# A nanobody against an SRPBCC family protein

The target is an SRPBCC family protein from Gammaproteobacteria.

Target sequence: MPSKQPTTERSRRHFEREQRIRAAPAAVFPLLCPVREYDWIPEWECRLVYTKSGIAESGCIFQTDREADDGIDTWVISRHEPNRAIAFVRVNKLRVMLYEIELEPLGEDASRLTWRQTVTALDERGDRHVDALREEDFAQTVAKLEALLNDYLG

Starting nanobody, numbered sequentially along the chain: QVQLQESGGGLVQAGGSLRLSCAASERTDGVLYIGWFRQGPGKEREFAAAIRWKFGITYYADSVKGRFTISRDNDKNTVYLQMNSLKPDDTAVYYCAARPPPTYTGRFAPDAFQYWGQGTQVTVSS

Every structure and effect on binding described here is a computed estimate, not a measurement.

## CDR3 along the target's strand and loop

Q: Does the Y104D variant hold on to the target more tightly than the starting design?

A: Seemingly not; its predicted grip loosens, so the starting design remains the current lead. Tyr104 in CDR3 rests against Leu48 and Val49 on a target strand, whereas aspartate only grazes Arg47 and Leu48. The binder's Pro102 and Thr103 also lose their contacts with Leu48, including a hydrogen bond between backbones. A short, charged side chain probably covers this hydrophobic patch poorly.

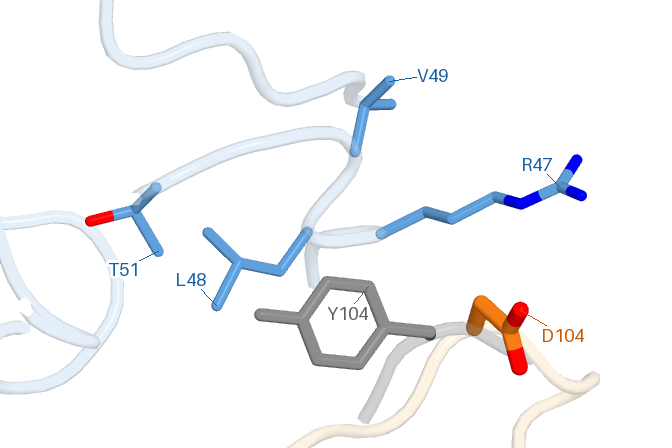
Y104D near the target's Arg47, Leu48 and Val49, with the old side chain gray, the new one orange and target residues blue. These views use one predicted model apiece and draw its polar contacts as dashes; some don't hold up in repeat predictions, and the text doesn't count them.

Q: What is the call on P102D: keep, cut, or indifferent?

A: Cut; predicted binding worsens greatly. Pro102 in CDR3 sits against Val35 on a target helix and Leu48 on the strand. With aspartate, no reliable bound arrangement emerges. Proline offers a nonpolar surface and stiffens the backbone, and the mutation may suffer from losing either.

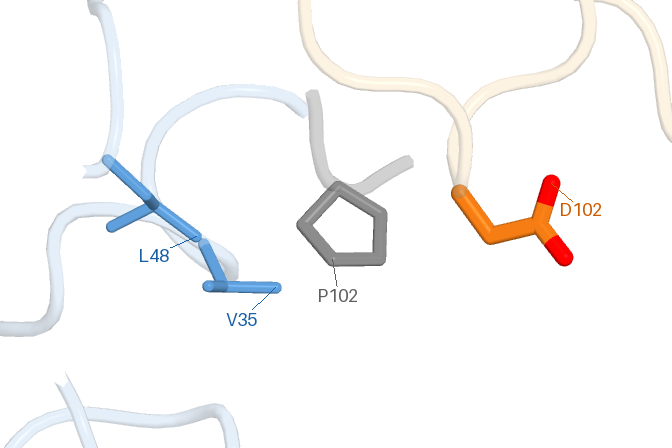
P102D beside the target's Val35 and Leu48.

Q: Does R107N reduce the binder's predicted affinity for the target?

A: Yes, it reduces it. Arg107 in CDR3 lies against Glu45 in a target loop, which the shorter, neutral asparagine hardly reaches. Elsewhere, the binder's Arg52 and Ile57 gain contacts with that loop, while its Phe55 loses touch with the target's Asp39. A long, positive side chain seems better suited to the acidic Glu45.

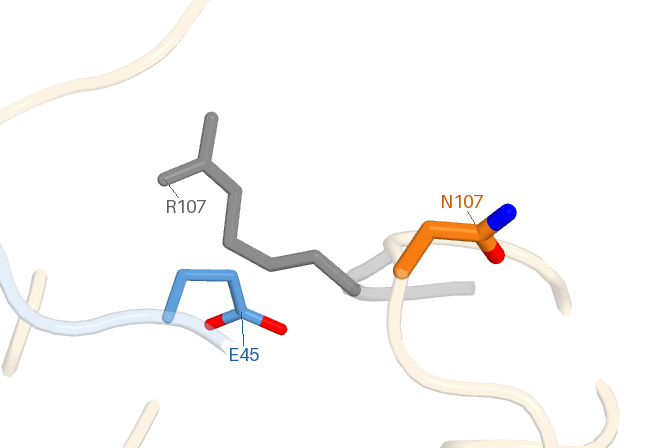
R107N beside the target's Glu45.

## Around the target's helix and loop

Q: Is the predicted effect of R52Q on affinity positive, negative, or null?

A: Strongly negative. Arg52 in CDR2 leans on the target's Tyr38 and hydrogen-bonds to its backbone. The glutamine variant cannot be placed on the target with confidence. Glutamine can donate hydrogen bonds too, but it is shorter and uncharged, so polarity alone appears insufficient.

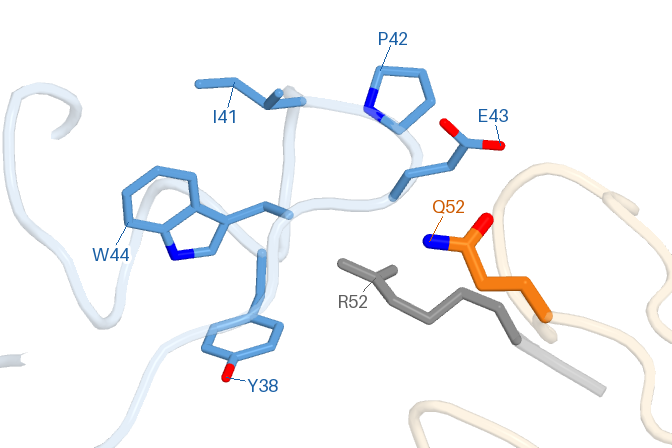
R52Q among the target's Tyr38, Ile41, Pro42 and Trp44.

Q: Does the R52M variant hold on to the target more tightly?

A: Seemingly not; its predicted grip loosens sharply, and again the binding position is uncertain. Methionine resembles arginine's long, flexible stem, but it cannot donate a hydrogen bond to the backbone of the target's Tyr38. Together with the glutamine result, this suggests that the site needs both reach and arginine's charged, hydrogen-bonding tip.

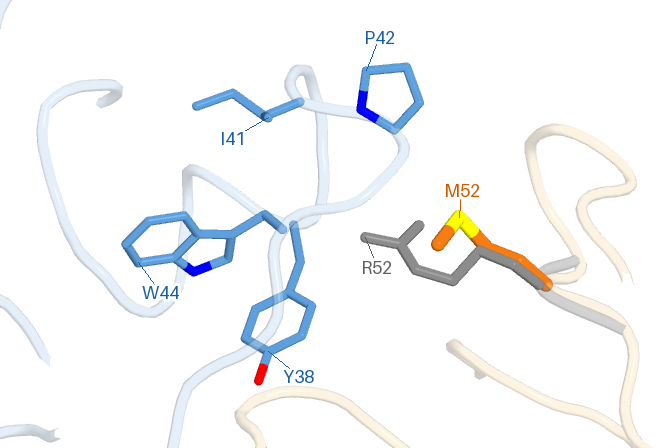
R52M, laid onto the earlier design's pose, near the target's Tyr38, Ile41, Pro42 and Trp44.

Q: Should F55Y+R99M be kept, cut, or treated with indifference?

A: Cut; predicted binding is far worse. In the current lead, Phe55 in CDR2 nestles against the target's Asp39, Trp40 and Pro42, and Arg99 in CDR3 forms a salt bridge with the target's Glu45. The double mutant has no dependable docking position. Methionine cannot make that salt bridge, a plausible cost, but this candidate cannot separate the two mutations.

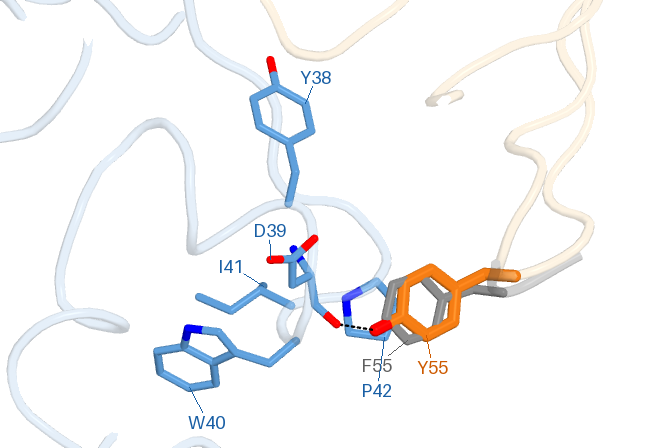
F55Y beside the target's Asp39, Trp40 and Pro42.

Q: Does R107Y reduce the binder's predicted affinity?

A: Yes, severely. Arg107 lies along the target's Glu45, but with tyrosine no convincing complex is predicted. Tyrosine has the size that asparagine lacks, yet it is rigid and also neutral. Both results fit a preference for a flexible, positive side chain here.

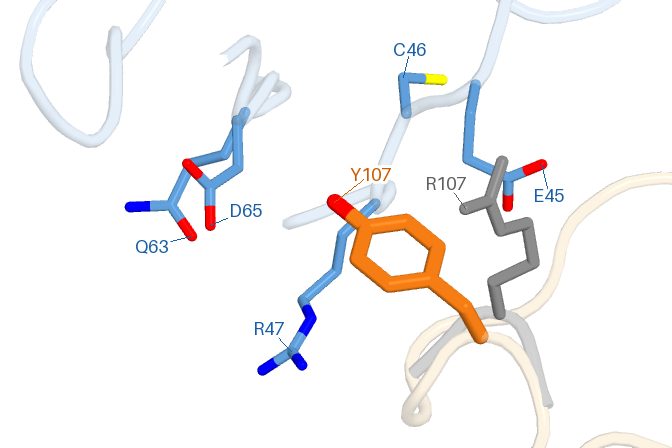
R107Y near the target's Glu45, Cys46 and Arg47.

## CDR1 and the margins of CDR3

Q: Is the predicted effect of L32I positive, negative, or null?

A: Positive, and this candidate becomes the current lead. Leucine and isoleucine at this CDR1 position both press against the target's Tyr38. The new contacts appear elsewhere: the binder's Arg52 adds hydrogen bonds to the backbone of the target's Ile41 and Pro42, and the binder's Pro101 meets Val35 on the helix. Isoleucine branches closer to the backbone, which may subtly reseat the binder while preserving the hydrophobic contact.

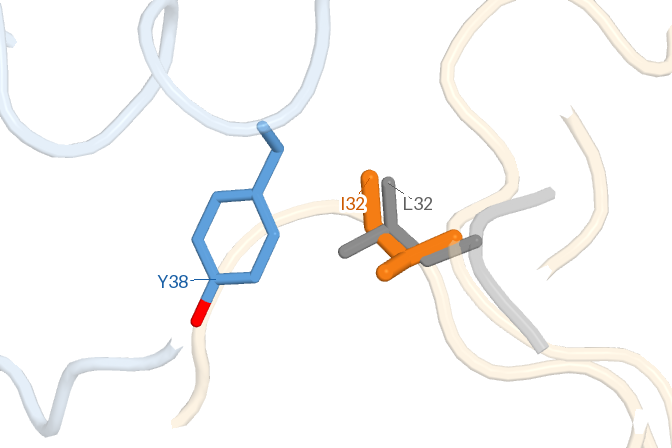
L32I beside the target's Tyr38.

Q: Does the P100V+T105S variant hold on to the target more tightly?

A: Seemingly yes; predicted binding improves, and both mutations join L32I in the current lead. Neither proline nor valine at CDR3 position 100 touches the target consistently, and both threonine and serine at 105 merely brush the target's Arg47. The contacts do not explain the gain, and neither mutation can be credited alone.

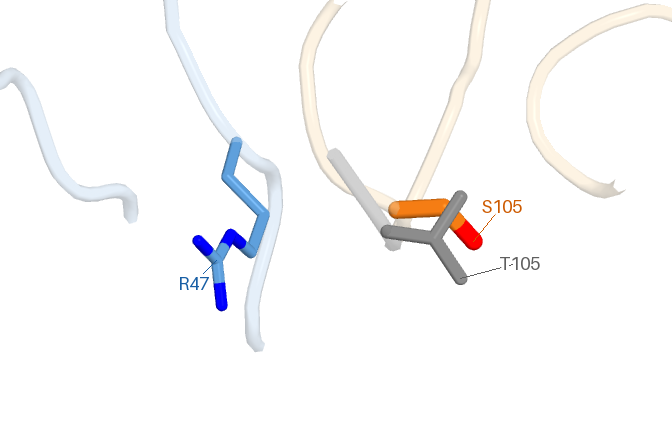
T105S beside the target's Arg47.

## CDR2 where helix meets loop

Q: What is the call on F55P+R99Y: keep, cut, or indifferent?

A: Cut; predicted binding deteriorates badly. The current lead's Phe55 covers the target's Asp39, Trp40, Ile41 and Pro42, while its Arg99 hydrogen-bonds to Tyr38 and pairs with Glu45 on the target. The candidate finds no trustworthy position. It gives up both an aromatic ring at 55 and a positive charge at 99, and either loss could matter.

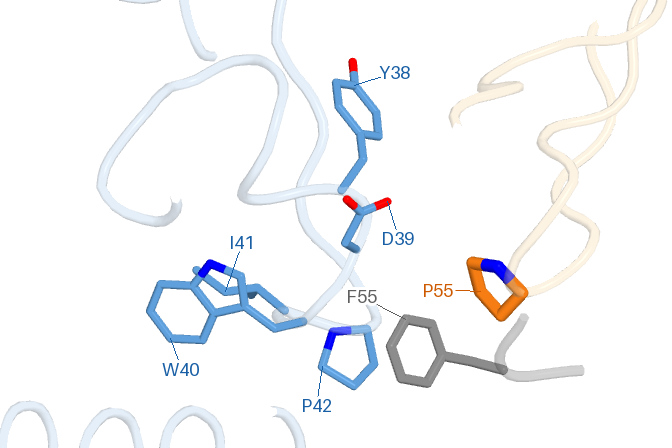
F55P near the target's Asp39, Trp40, Ile41 and Pro42.

Q: Does F55L reduce the binder's predicted affinity?

A: Yes, by a wide margin. Of the target stretch from Asp39 to Pro42 that phenylalanine covers, leucine retains only Pro42. The binder's neighboring Lys54 also trades its hydrogen bond to the backbone of Asp39 for a salt bridge with that residue. Being hydrophobic is apparently not enough at 55, where a broad, flat ring seems to fit better.

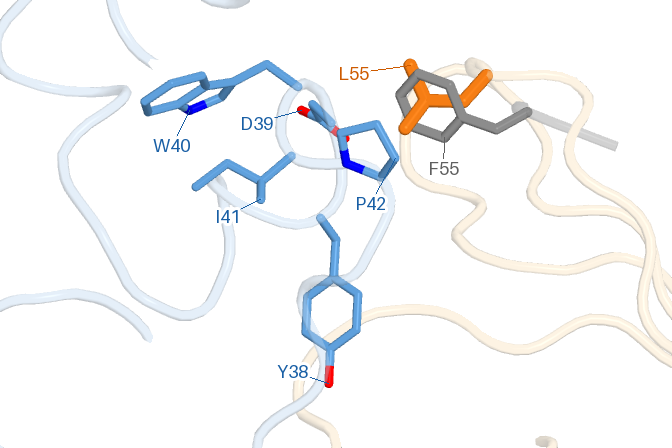
F55L near the target's Asp39, Trp40, Ile41 and Pro42.

Q: Is the predicted effect of I32Y+F55Y positive, negative, or null?

A: Strongly negative. The binder's Tyr32 still touches the target's Tyr38, as isoleucine does. Its Tyr55 hydrogen-bonds to the backbone of the target's Asp39, but keeps only Pro42 from phenylalanine's packing surface. The binder's Arg52 loses its bonds to the backbone of Ile41 and Pro42, and its Lys54 stops packing against Asp39. The added bulk may displace CDR2, though this pair alone cannot show which mutation is responsible.

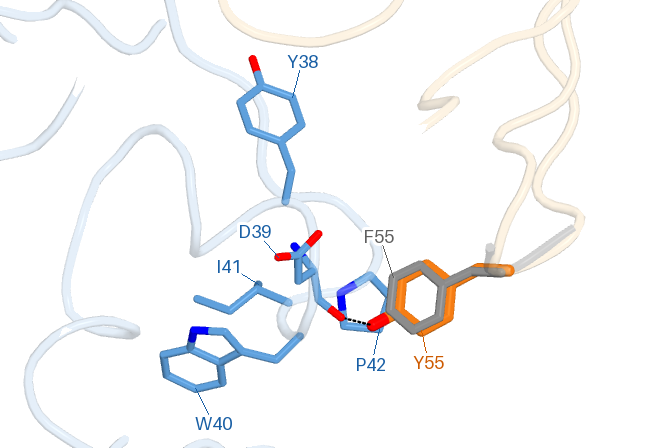
F55Y beside the target's Asp39, Ile41 and Pro42.

Q: Does the F55V variant hold on to the target more tightly?

A: Seemingly not; its predicted grip is much looser. Valine makes no lasting contact with the surface that Phe55 covers, and the binder's Thr103 loses its backbone hydrogen bond to the target's Leu48. New contacts from the binder's Arg52 to Trp44 and its Pro102 to Tyr38 evidently do not compensate. Like leucine, valine is probably too small to replace the ring.

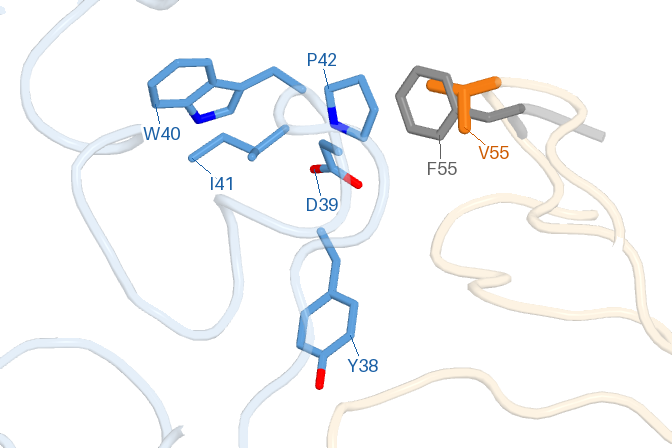
F55V near the target's Asp39, Trp40, Ile41 and Pro42.

## Across helix, loop and strand

Q: Is P101R one to keep, cut, or treat with indifference?

A: Keep; predicted binding improves, and the current lead now carries P101R too. Pro101 in CDR3 touches the target's Val35, whereas arginine has no stable partner on the target. The binder's Pro102 gains packing against Val35 and Tyr38, and its Ile57 against Glu43. Meanwhile, its Lys54 stops packing on Asp39, and its Arg107 loses a salt bridge that the previous lead makes with Glu45. The benefit may be indirect, with the removal of one proline letting the next settle against the helix.

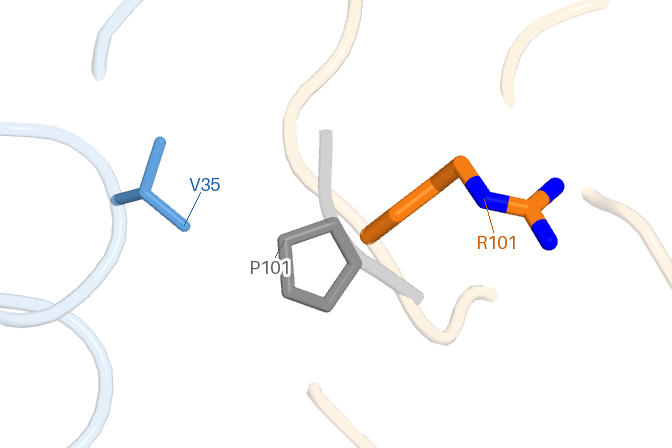
P101R near the target's Val35.

Q: Does F55Y on its own reduce the binder's predicted affinity?

A: No, it leaves it about as is, and the current lead keeps Phe55. Tyrosine retains packing against the target's Ile41 and Pro42, gives it up at Asp39 and Trp40, and adds a hydrogen bond to the backbone of Asp39. The exchange appears roughly even. This casts suspicion on R99M and I32Y in the earlier pairs with F55Y, although those candidates come from different leads.

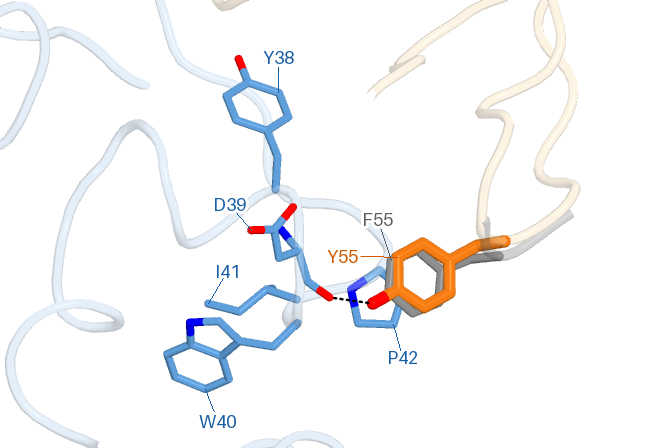
F55Y among the target's Asp39, Trp40, Ile41 and Pro42.

Q: Is the predicted effect of Y104H positive, negative, or null?

A: Negative. Histidine still rests on the target's Leu48 and adds a hydrogen bond to its backbone, but it loses tyrosine's contact with Val49. The binder's Arg107 also regains its salt bridge with the target's Glu45. Since the candidate fares worse despite these polar additions, covering the hydrophobic patch probably matters more.

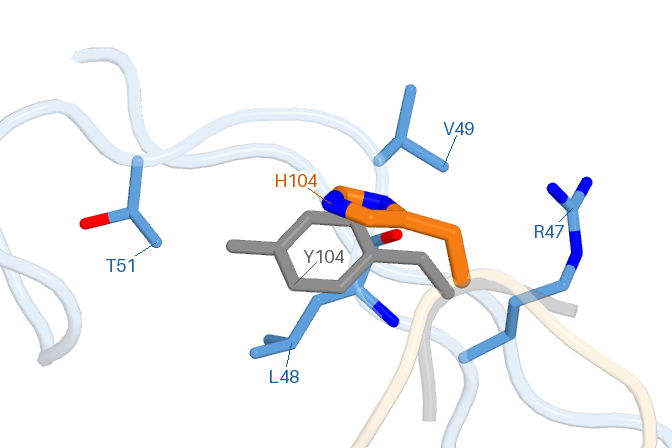
Y104H beside the target's Arg47, Leu48 and Val49.

Q: Does the R52F variant hold on to the target more tightly?

A: Seemingly not; its predicted grip weakens drastically. Phenylalanine packs against the target's Tyr38 and Glu43, but cannot reproduce arginine's hydrogen bonds to the backbone of Tyr38, Ile41 and Pro42. As with glutamine and methionine, the likely problem is the loss of a long, charged donor that can reach several backbone oxygens at once.

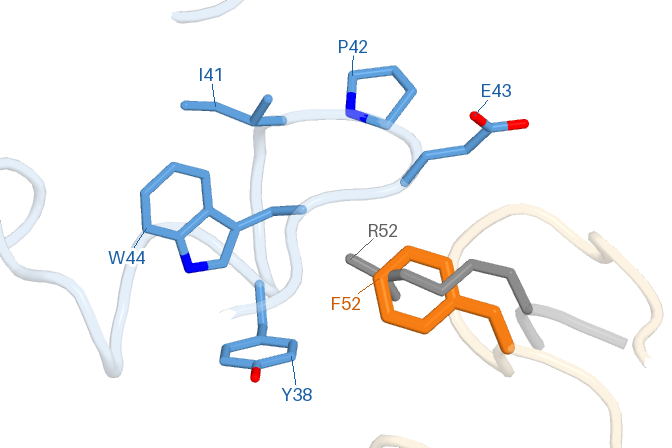
R52F among the target's Tyr38, Ile41, Pro42 and Glu43.

Q: What is the call on Y104E: keep, cut, or indifferent?

A: Cut; predicted binding worsens. Where tyrosine lies against the target's Leu48 and Val49, glutamate only skims those residues and Arg47. The binder's Ile57 also loses contact with the target's Glu43. Neither acidic replacement at 104 forms a salt bridge with Arg47, and both, like histidine, seem to offer too little nonpolar surface.

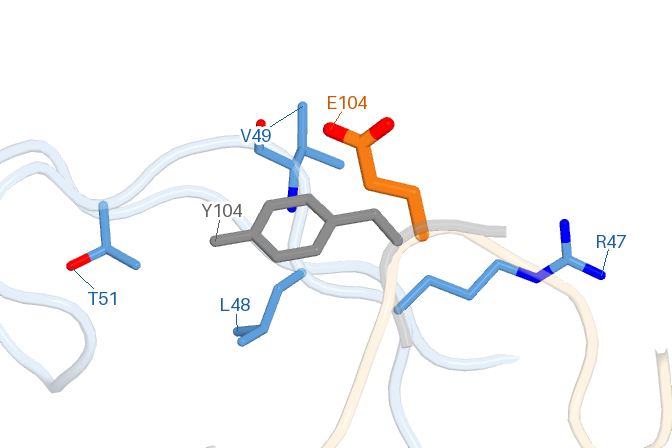
Y104E near the target's Arg47, Leu48 and Val49.

## The assembled interface

The best design overall carries L32I+P100V+P101R+T105S. It is predicted to bind far better than the starting design, and its interface is modelled with confidence.

Final sequence: QVQLQESGGGLVQAGGSLRLSCAASERTDGVIYIGWFRQGPGKEREFAAAIRWKFGITYYADSVKGRFTISRDNDKNTVYLQMNSLKPDDTAVYYCAARVRPTYSGRFAPDAFQYWGQGTQVTVSS

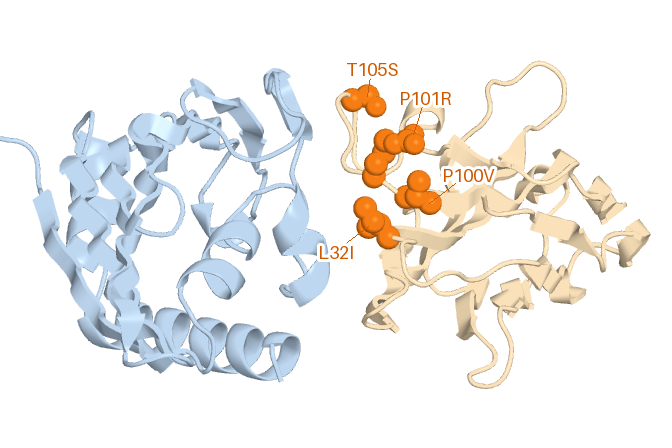
The whole final complex, with the target pale blue, the binder pale orange and the side chains that differ from the start shown as orange spheres.

## What this target wants from a binder

Where the target's helix runs into its loop, the predictions favor arginine at binder position 52, bonding to the backbone of Tyr38, Ile41 and Pro42. They also favor an aromatic ring at 55, with phenylalanine and tyrosine about equal. Isoleucine is preferred to leucine at 32, against the target's Tyr38. The binder's Lys54 and Ile57 contribute contacts here but remain untested.

Around the target's Glu45, the predictions favor keeping the binder's Arg107. Its Arg99 supplies a salt bridge and looks worth preserving, though it is only ever changed alongside position 55. Its Tyr33 adds an untested hydrogen bond.

On the target's hydrophobic Val35, Leu48 and Val49, the predictions favor the binder's Pro102 and Tyr104, with Thr103 between them bonding to the strand's backbone. Arg101 and the Val100 and Ser105 pair are favored too, despite making little direct contact.

The changes to avoid, by these predictions, are neutral replacements for the arginines at 52 and 107, smaller aliphatic side chains at 55, aspartate at 102, and acids or histidine at 104. The favored mutations leave those contact residues in place and adjust the positions around them.